# Nanobody Substitutions Against a DUF4160 Domain: Worked Problems

The target is a bacterial DUF4160 domain-containing protein.

Target sequence: MTRLHHNRNWKIEVFGREHGIPHFHLRWPDGRASIAIETLEVIIGNPPTIIIAEAREWAEINRERLWSAWHELNRR

Starting nanobody, the first baseline, numbered sequentially from its first residue: QVQLQESGGGLVQAGGSLRLSCAASGSTFIFNMMGWYRQAPGKQRELVAHSYLKGYIYYADSVKGRFTISRDNAKNTVYLQMNSLKPEDTAVYYCNAMRYSPNFEYSEYWGQGTQVTVSS

The predicted pose of the binder on its target:
């Protein structure tokens, strides 16, 4: 697992040994979600509107970091 | 049903070039990812390149600047242009493809492999 970003309200992490659609995890105090790296669509979870909006904004700027972490941690 | 068939492998001198192709049959959909892996004798299979439908491309560090992946979605085909080949590129090259459904289920497919041998 690699934590790519965090603040008081939410975190972005990428896990290893996962299969399927490339994704990252978005966590906040009351829950978690899985977000597709390519499209930034929510795969699993129901993040609050402000949290997913902020996470998407960060992810657009940091797309290459997300892709690099995914491929480094999920080599096959 | 779905079959991936590689072609374009062979024997080439160091510094030479080869172009691999992989055509999918038995499918009416476009894959979300098509890519290439390779396996040299006595080594684990390693990722060479992934091409995602929305345009992102990943290359392994060992091939960056020398290999180029491209797709022809109309032919359901992925290519790997391999330039400046080195003996360490000698391996069986496998085509790989992945399809995602709207509900994020996925299927993964593999080809049978094509041998690439780079002589010094």
């Amino acid at each position: 697992m690699t934590r790519l970003h965090h603040n008081r309200n939410w975190k972005i992490e990428v896990f290893g040994r996962e299969h399927g659609i490339p994704h990252f995890h978005l966590r906040w105090p009351d829950g978690r979600a899985s977000i597709a790296i390519e499209t930034l669509e929510v795969i699993i979870g129901n993040p609050p509107t402000i949290i997913i909006a902020e996470a998407r904004e960060w992810a657009e700027i940091n797309r290459e970091r997300l892709w690099s972490a995914w491929h480094e941690l999920n080599r096959r | 049903q779905v079959q991936l068939q590689e072609s374009g492998g062979g024997l080439v001198q160091a510094g030479g070039s080869l172009r691999l192709s992989c055509a999918a049959s038995g499918s009416t959909f476009i894959f979300n990812m098509m890519g290439w892996y390779r396996q040299a004798p006595g080594k684990q299979r390693e990722l060479v390149a992934h091409s995602y439908l929305k345009g992102y491309i990943y290359y392994a560090d060992s091939v960056k600047g020398r290999f180029t992946i491209s797709r022809d979605n109309a032919k359901n085909t992925v290519y790997l242009q391999m330039n400046s080949l080195k003996p360490e590129d000698t391996a069986v090259y496998y085509c790989n493809a992945m399809r995602y459904s709207p509900n994020f289920e996925y299927s993964e497919y593999w080809g049978q492999g094509t041998q690439v041998t780079v002589s010094s």

The structures and binding outcomes below are all computed estimates, drawn from predicted interfaces; none has been measured.

## L53A and Y100R

Problem. In the binder's second binding loop (CDR2), the backbone of L53 hydrogen-bonds to the target's E38. In the third (CDR3), Y100 packs against the target's I21. Describe the change in predicted affinity resulting from L53A together with Y100R.

Solution. Predicted affinity falls sharply, and the baseline stands. The model finds no reliable placement for either new residue. One likely factor is that arginine gives up the aromatic ring that Y100 lays against I21.

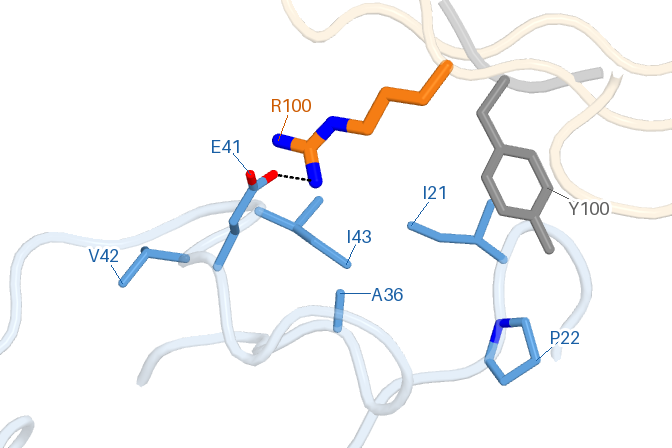
Close-up of Y100R, with the old side chain in gray, the new one in orange, and target residues I21, P22, A36, E41, V42 and I43 in blue. Throughout, dashed lines are the polar contacts of just the one model drawn; the text goes by what most predictions agree on, which may be fewer bonds.

## K54L and F104Y

Problem. K54, in CDR2, touches the target's E38 with its side chain and hydrogen-bonds to it through its backbone. F104, in CDR3, packs on the target's I43. Would K54L plus F104Y tighten or loosen the grip on the target?

Solution. Tighten it, the model predicts, by a plain margin. L54 and Y104 keep the contacts of the residues they replace. Elsewhere, binder residues L47 and Y56 now pack on the target's R75 and H71, while E108 trades its salt bridge with R76 for a hydrogen bond to H19. Tyrosine probably suits position 104 because it keeps the ring and adds a polar group, but the contacts don't show which substitution helps. Both are carried forward in the new baseline.

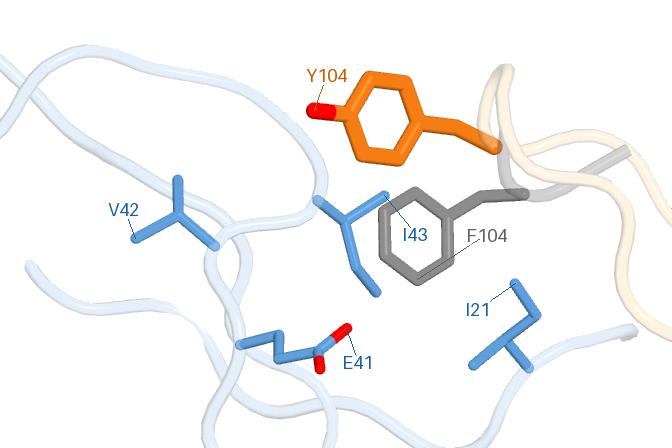
Close-up of F104Y with target residues I21, E41, V42 and I43.

## L53I and Y100R

Problem. L53 only grazes the target's E38 in the new baseline, and Y100 still packs on I21. Does combining L53I with Y100R render the binder less effective at binding the target?

Solution. Yes, much less effective by prediction, so the baseline is kept. I53 grazes E38 just as leucine did. R100 stays on I21 and even forms a salt bridge with the target's E41. Against that, Y56 loses H71, Y104 loses I43 and E108 loses H19. The new charge pairing probably does not repay the lost ring and these lost contacts.

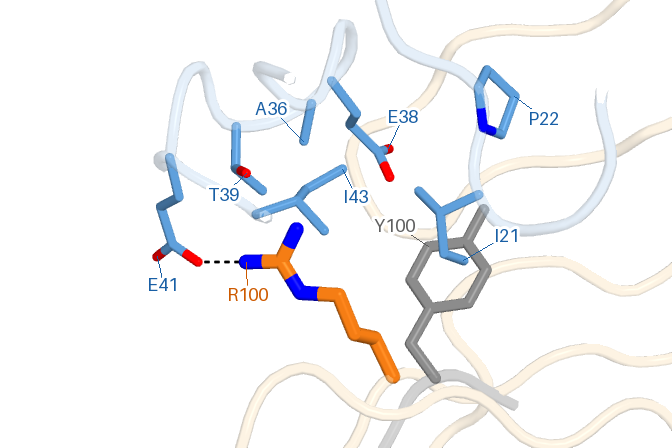
Close-up of Y100R with target residues I21, P22, A36, E38, T39, E41 and I43.

## L53F and Y58R

Problem. Both positions are in CDR2: L53 skims the target's E38, and Y58 packs on H71. Does making L53F and Y58R together leave predicted binding unchanged?

Solution. No, predicted binding goes down, and by a lot. The baseline is unchanged, and neither new side chain can be placed with confidence. Arginine has no aromatic ring to set against H71, which may be part of the trouble; what F53 contributes is unclear.

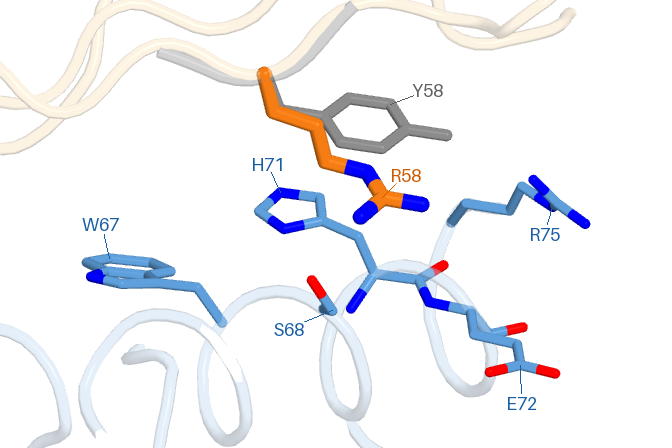
Close-up of Y58R, the variant laid onto the earlier design's pose, with target residues W67, S68, H71, E72 and R75.

## Y52K and L53H

Problem. Y52, in CDR2, packs on three target residues: P22, W67 and H71. Its neighbor L53 touches E38 lightly. Describe the change in predicted affinity resulting from Y52K with L53H.

Solution. Predicted affinity drops steeply, and the baseline remains. The model gives no trustworthy position for K52 or H53. Lysine is flexible and charged, so it is probably a poor replacement for a tyrosine ring among W67, H71 and P22.

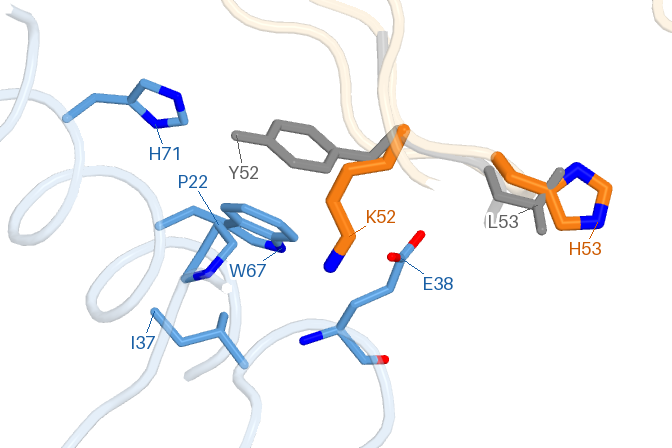
Close-up of Y52K and L53H, the variant laid onto the earlier design's pose, with target residues P22, I37, E38, W67 and H71.

## Y100R and Y106L

Problem. Two CDR3 tyrosines change at once. Y100 packs on the target's I21, and Y106 on H19 and G20. Would Y100R and Y106L tighten or loosen the grip on the target?

Solution. Loosen it, and greatly, according to the prediction. The baseline carries on as before. With no dependable pose for R100 or L106, there are no contacts to compare. The loss of the ring at position 100 may contribute, but the share due to Y106L cannot be separated out.

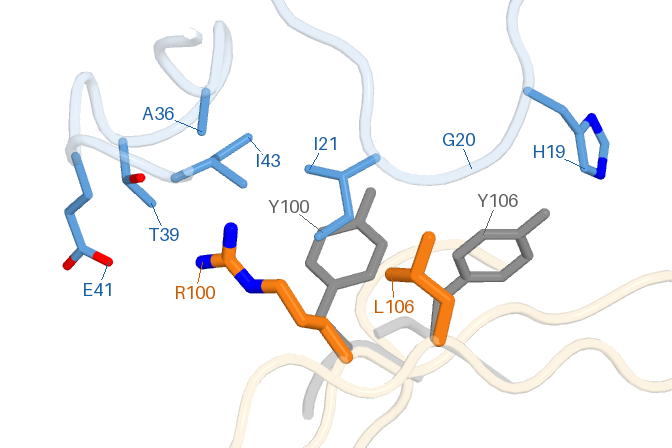
Close-up of Y106L and Y100R, the variant laid onto the earlier design's pose, with target residues H19, G20, I21, A36, T39, E41 and I43.

## L54T and Y104F

Problem. L54 packs on the target's E38 and hydrogen-bonds to it through its backbone, while Y104 packs on I43. Does L54T with Y104F render the binder less effective at binding the target?

Solution. Yes, far less effective in the model's estimate, and the baseline holds. Yet the local contacts look healthy: T54 keeps those to E38 and adds a hydrogen bond, and F104 reaches both I21 and I43. Elsewhere, Y56 loses H71 and E108 loses H19. These losses seem too small to explain so large a drop.

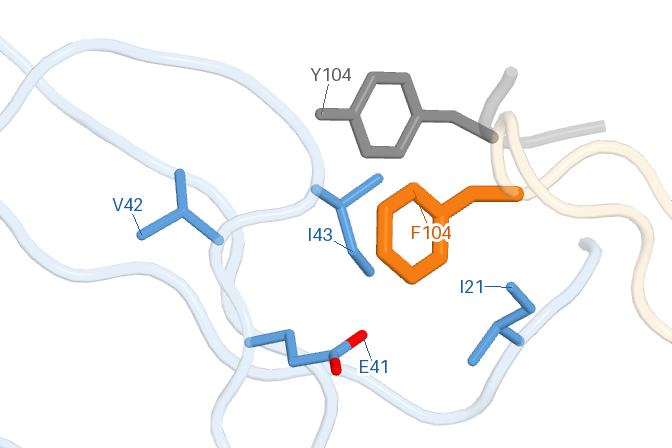
Close-up of Y104F with target residues I21, E41, V42 and I43.

## L53Q and Y100I

Problem. L53 makes its slight contact with the target's E38, and Y100 packs on I21. Does the pair L53Q and Y100I leave predicted binding unchanged?

Solution. No, binding is predicted to go down substantially, so the baseline is retained. Neither Q53 nor I100 settles into a reliable pose. Isoleucine is nonpolar, as the target's I21 is, but it lacks tyrosine's broad ring, which may be what this spot needs.

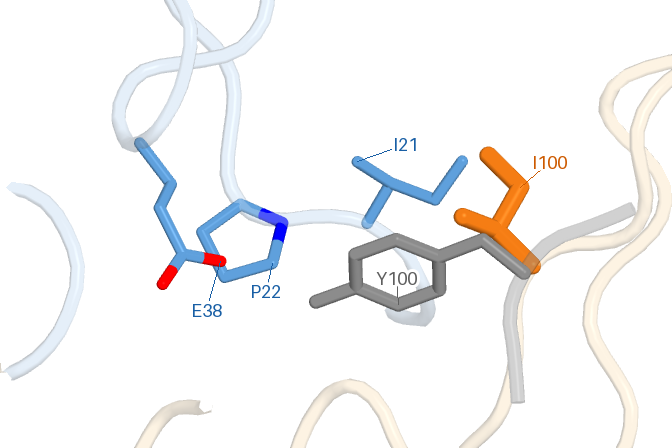
Close-up of Y100I, the variant laid onto the earlier design's pose, with target residues I21, P22 and E38.

## Y58S and Y106S

Problem. Y58, in CDR2, packs on the target's H71; Y106, in CDR3, packs on H19 and G20. Describe the change in predicted affinity resulting from Y58S and Y106S.

Solution. Predicted affinity falls heavily, and the baseline survives. The binder shifts on the target, and neither serine keeps a steady contact. L47, H50 and M98 also lose their contacts with R75, H71 and G20. Serine is small and polar, so it probably leaves too little surface where two large rings were.

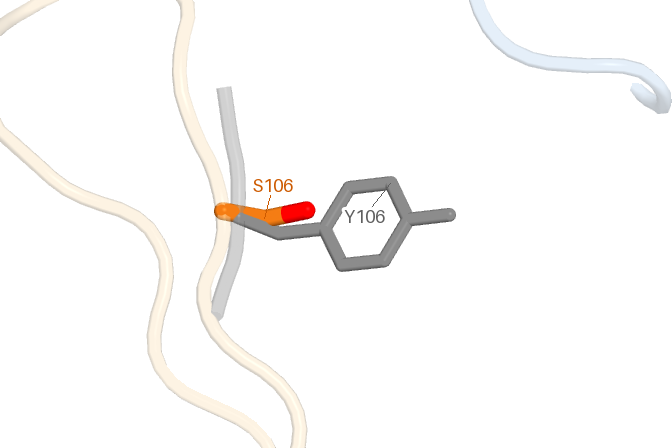
Close-up of Y106S, the old binder laid onto the new pose, where no target residue is close enough to be drawn.

## Y100R and Y104F

Problem. Both positions are in CDR3: Y100 packs on the target's I21, and Y104 on I43. Would Y100R and Y104F tighten or loosen the grip on the target?

Solution. Loosen it, with a large predicted loss. The baseline is not replaced. R100 keeps I21 and gains a salt bridge with the target's E41, but F104 now only brushes V42 and I43. H50 and E108 lose their hydrogen bonds to H71 and H19. The gained charge pair probably cannot offset the weaker packing around it.

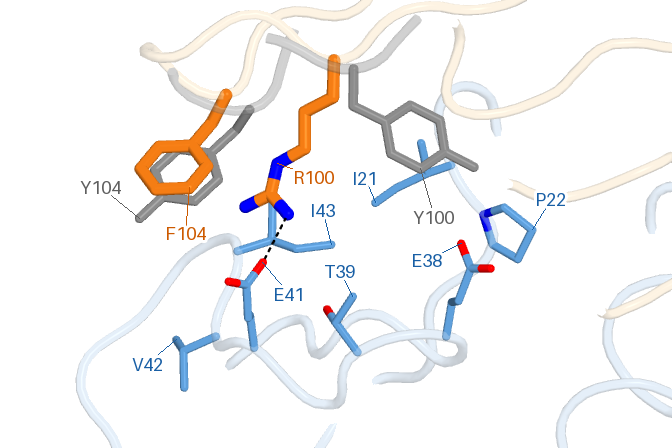
Close-up of Y100R and Y104F with target residues I21, P22, E38, T39, E41, V42 and I43.

## L53F and Y58P

Problem. L53 lightly meets the target's E38, and Y58 packs on H71. Does the combination of L53F and Y58P render the binder less effective at binding the target?

Solution. Yes, much less effective, the model predicts, and the baseline stays put. No confident placement emerges for F53 or P58. Proline is small and rigid and has no aromatic ring for H71, a plausible source of the loss.

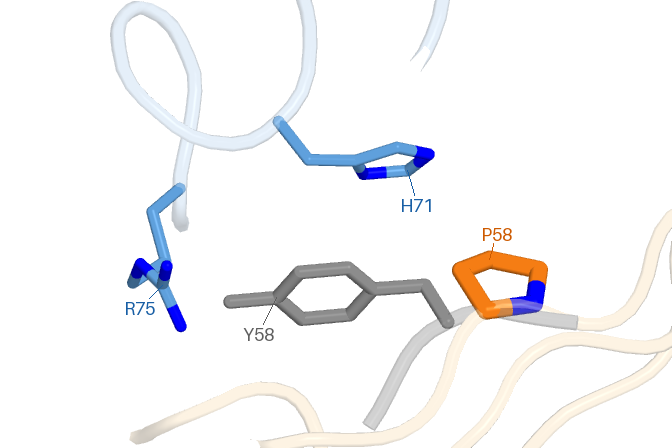
Close-up of Y58P with target residues H71 and R75.

## Y56I and Y58L

Problem. These CDR2 tyrosines sit close together on the target: Y56 packs on W67 and H71, and Y58 on H71. Does exchanging them for nonpolar side chains, Y56I and Y58L, leave predicted binding unchanged?

Solution. No, predicted binding goes down markedly; the baseline is kept. The binder adopts a different pose, with I56 against the target's A53 and L58 against T49 and I50. Without the two rings, the original site around W67 and H71 probably loses its hold on this loop.

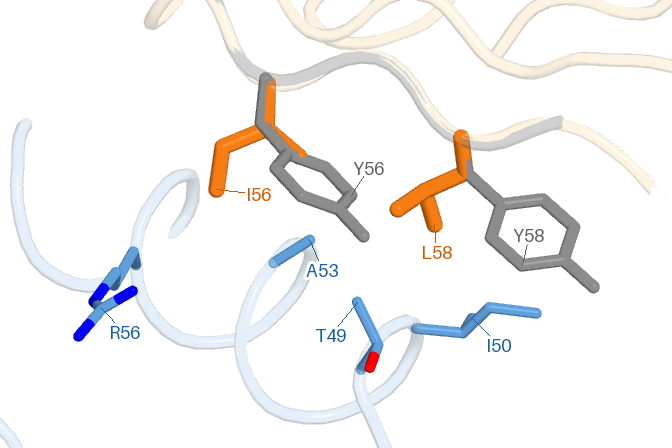
Close-up of Y56I and Y58L, the old binder laid onto the new pose, with target residues T49, I50, A53 and R56.

## Y56F and Y100R

Problem. Y56 packs on the target's W67 and H71, and Y100 on I21. Describe the change in predicted affinity resulting from Y56F and Y100R.

Solution. Predicted affinity again falls by a wide margin, leaving the baseline in place. F56 retains both of its contacts. R100 packs on I21 and I43 and pairs with E41, while E108 loses its hydrogen bond to H19. Since F56 holds its place, the missing ring at position 100 is the likelier weakness, though the pairing leaves this unproven.

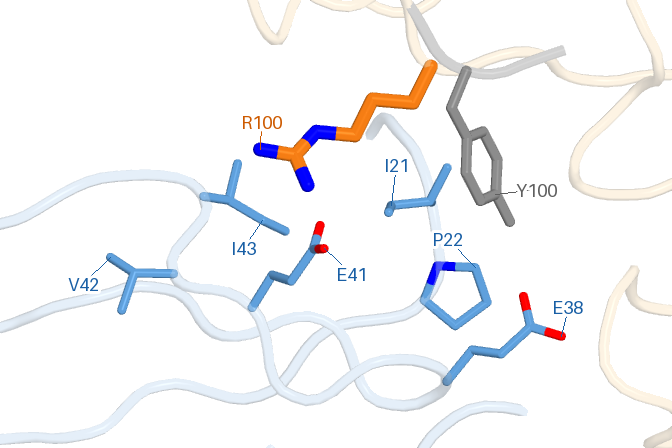
Close-up of Y100R with target residues I21, P22, E38, E41, V42 and I43.

## Y104F and Y106E

Problem. Y104 packs on the target's I43, and Y106 on H19 and G20. Would Y104F with Y106E tighten or loosen the grip on the target?

Solution. Loosen it considerably, by the model's reckoning, so the baseline persists. Neither residue has a pose worth trusting. Glutamate probably sits badly at position 106, where a charge would face G20 and the nonpolar I21 nearby.

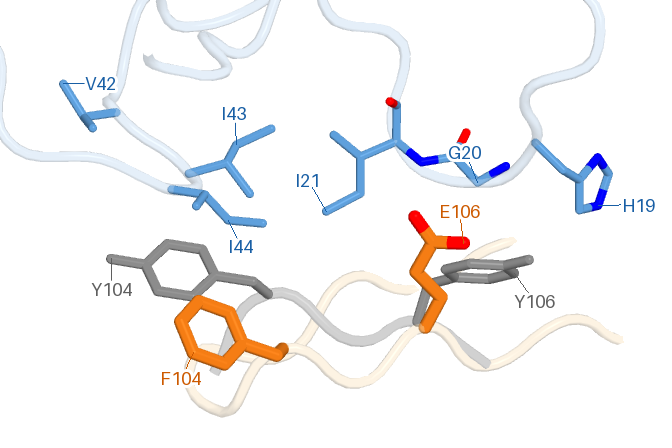
Close-up of Y104F and Y106E, the variant laid onto the earlier design's pose, with target residues H19, G20, I21, V42, I43 and I44.

## L53S and Y106R

Problem. L53 grazes the target's E38, and Y106 packs on H19 and G20. Does L53S plus Y106R render the binder less effective at binding the target?

Solution. Yes, far less effective by prediction, and the baseline is untouched. S53 still grazes E38, but R106 keeps only G20. Y56, M98 and E108 lose contacts with H71, G20 and H19. A charged side chain is probably a poor match for G20.

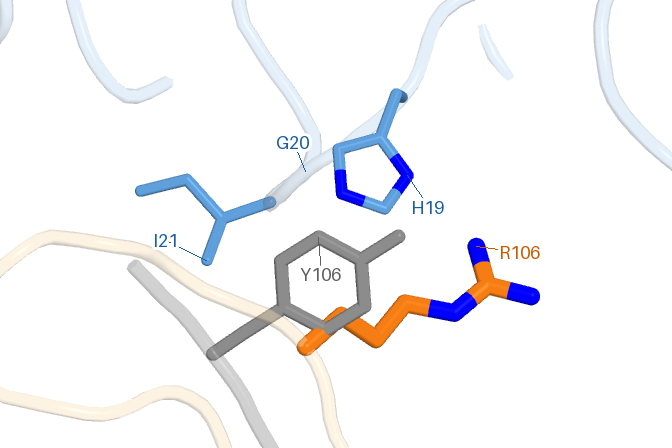
Close-up of Y106R with target residues H19, G20 and I21.

## Y58S and Y100L

Problem. Y58 packs on the target's H71 from CDR2, and Y100 on I21 from CDR3. Does making Y58S and Y100L together leave predicted binding unchanged?

Solution. No, predicted binding goes down strongly, and the baseline continues. The model cannot place S58 or L100 with any assurance. Both substitutions remove an aromatic ring, which likely costs contact surface, but their effects cannot be told apart.

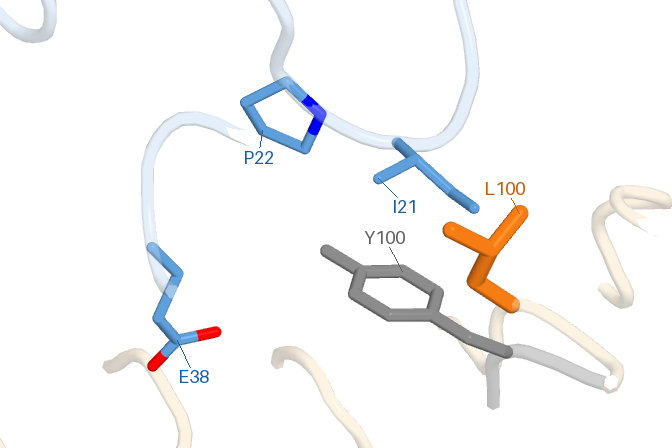
Close-up of Y100L, the variant laid onto the earlier design's pose, with target residues I21, P22 and E38.

## Y56D and Y106V

Problem. Y56 packs on the target's W67 and H71, and Y106 on H19 and G20. Describe the change in predicted affinity resulting from Y56D and Y106V.

Solution. Predicted affinity rises plainly, and both substitutions enter the baseline. D56 forms a salt bridge with the target's R63 and a hydrogen bond to W67, which it also packs against. V106 packs on G20 and I21. Y37 gains R76, and L47 and H50 now pack on H71, although H50 loses its hydrogen bond there and Y52 loses P22. Aspartate's negative charge probably suits the positive R63, but the variant does not isolate either substitution.

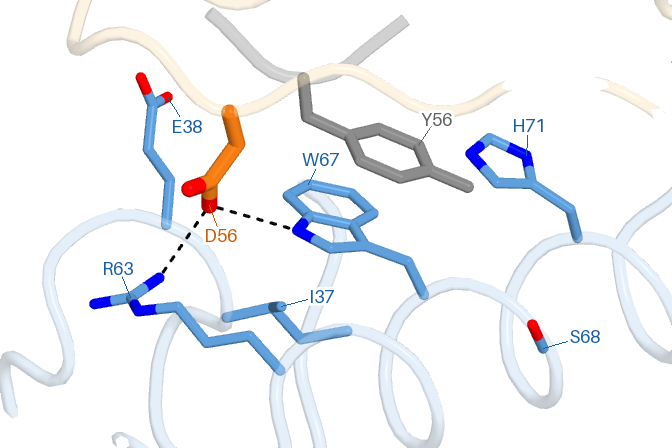
Close-up of Y56D with target residues I37, E38, R63, W67, S68 and H71.

## The Final Design

The last variant is the best overall. It carries K54L, Y56D, F104Y and Y106V, and is predicted to bind far better than the starting nanobody, through a confidently modelled interface.

Final nanobody sequence: QVQLQESGGGLVQAGGSLRLSCAASGSTFIFNMMGWYRQAPGKQRELVAHSYLLGDIYYADSVKGRFTISRDNAKNTVYLQMNSLKPEDTAVYYCNAMRYSPNYEVSEYWGQGTQVTVSS

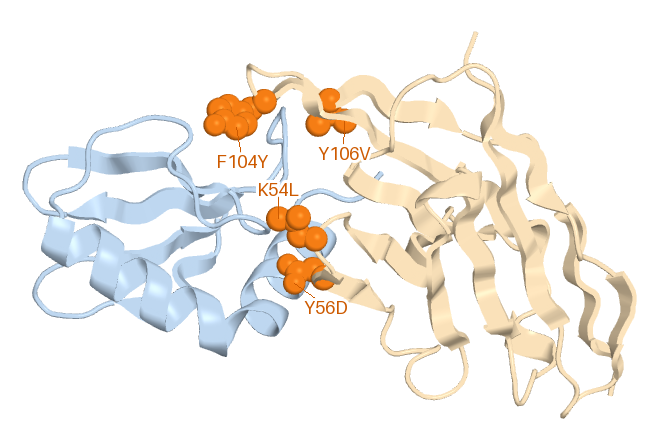
The whole final complex, target in pale blue and binder in pale orange, with the side chains that differ from the start as orange spheres.

## What This Target Wants From a Binder

The predictions favor aromatic side chains at binder positions 52 and 58, against the target's W67 and H71. K52 and every replacement tried at 58 (R, S, P and L) appear in much weaker variants. Position 100 favors tyrosine against I21: R, I and L all fare badly there, even where arginine pairs with E41. Each of these changes had a partner, so the blame stays shared.

At position 56, aspartate looks well suited to R63 and W67. Position 106 appears to favor a compact nonpolar residue, valine, beside G20 and I21; serine and charged residues are best avoided, while leucine was tried only alongside Y100R. Tyrosine is favored at 104, where the final model has it packing on I21, E41 and I43 and hydrogen-bonding to E41. Every return to phenylalanine came in a weaker pair.

Leucine at 54 works in the best design, against E38. Leucine at 53 is the cautious choice, since all six alternatives sit in weaker variants, though never alone. Finally, charge pairs at the rim are worth keeping: in the final model, binder K64 meets the target's E64, and binder E108 meets R76.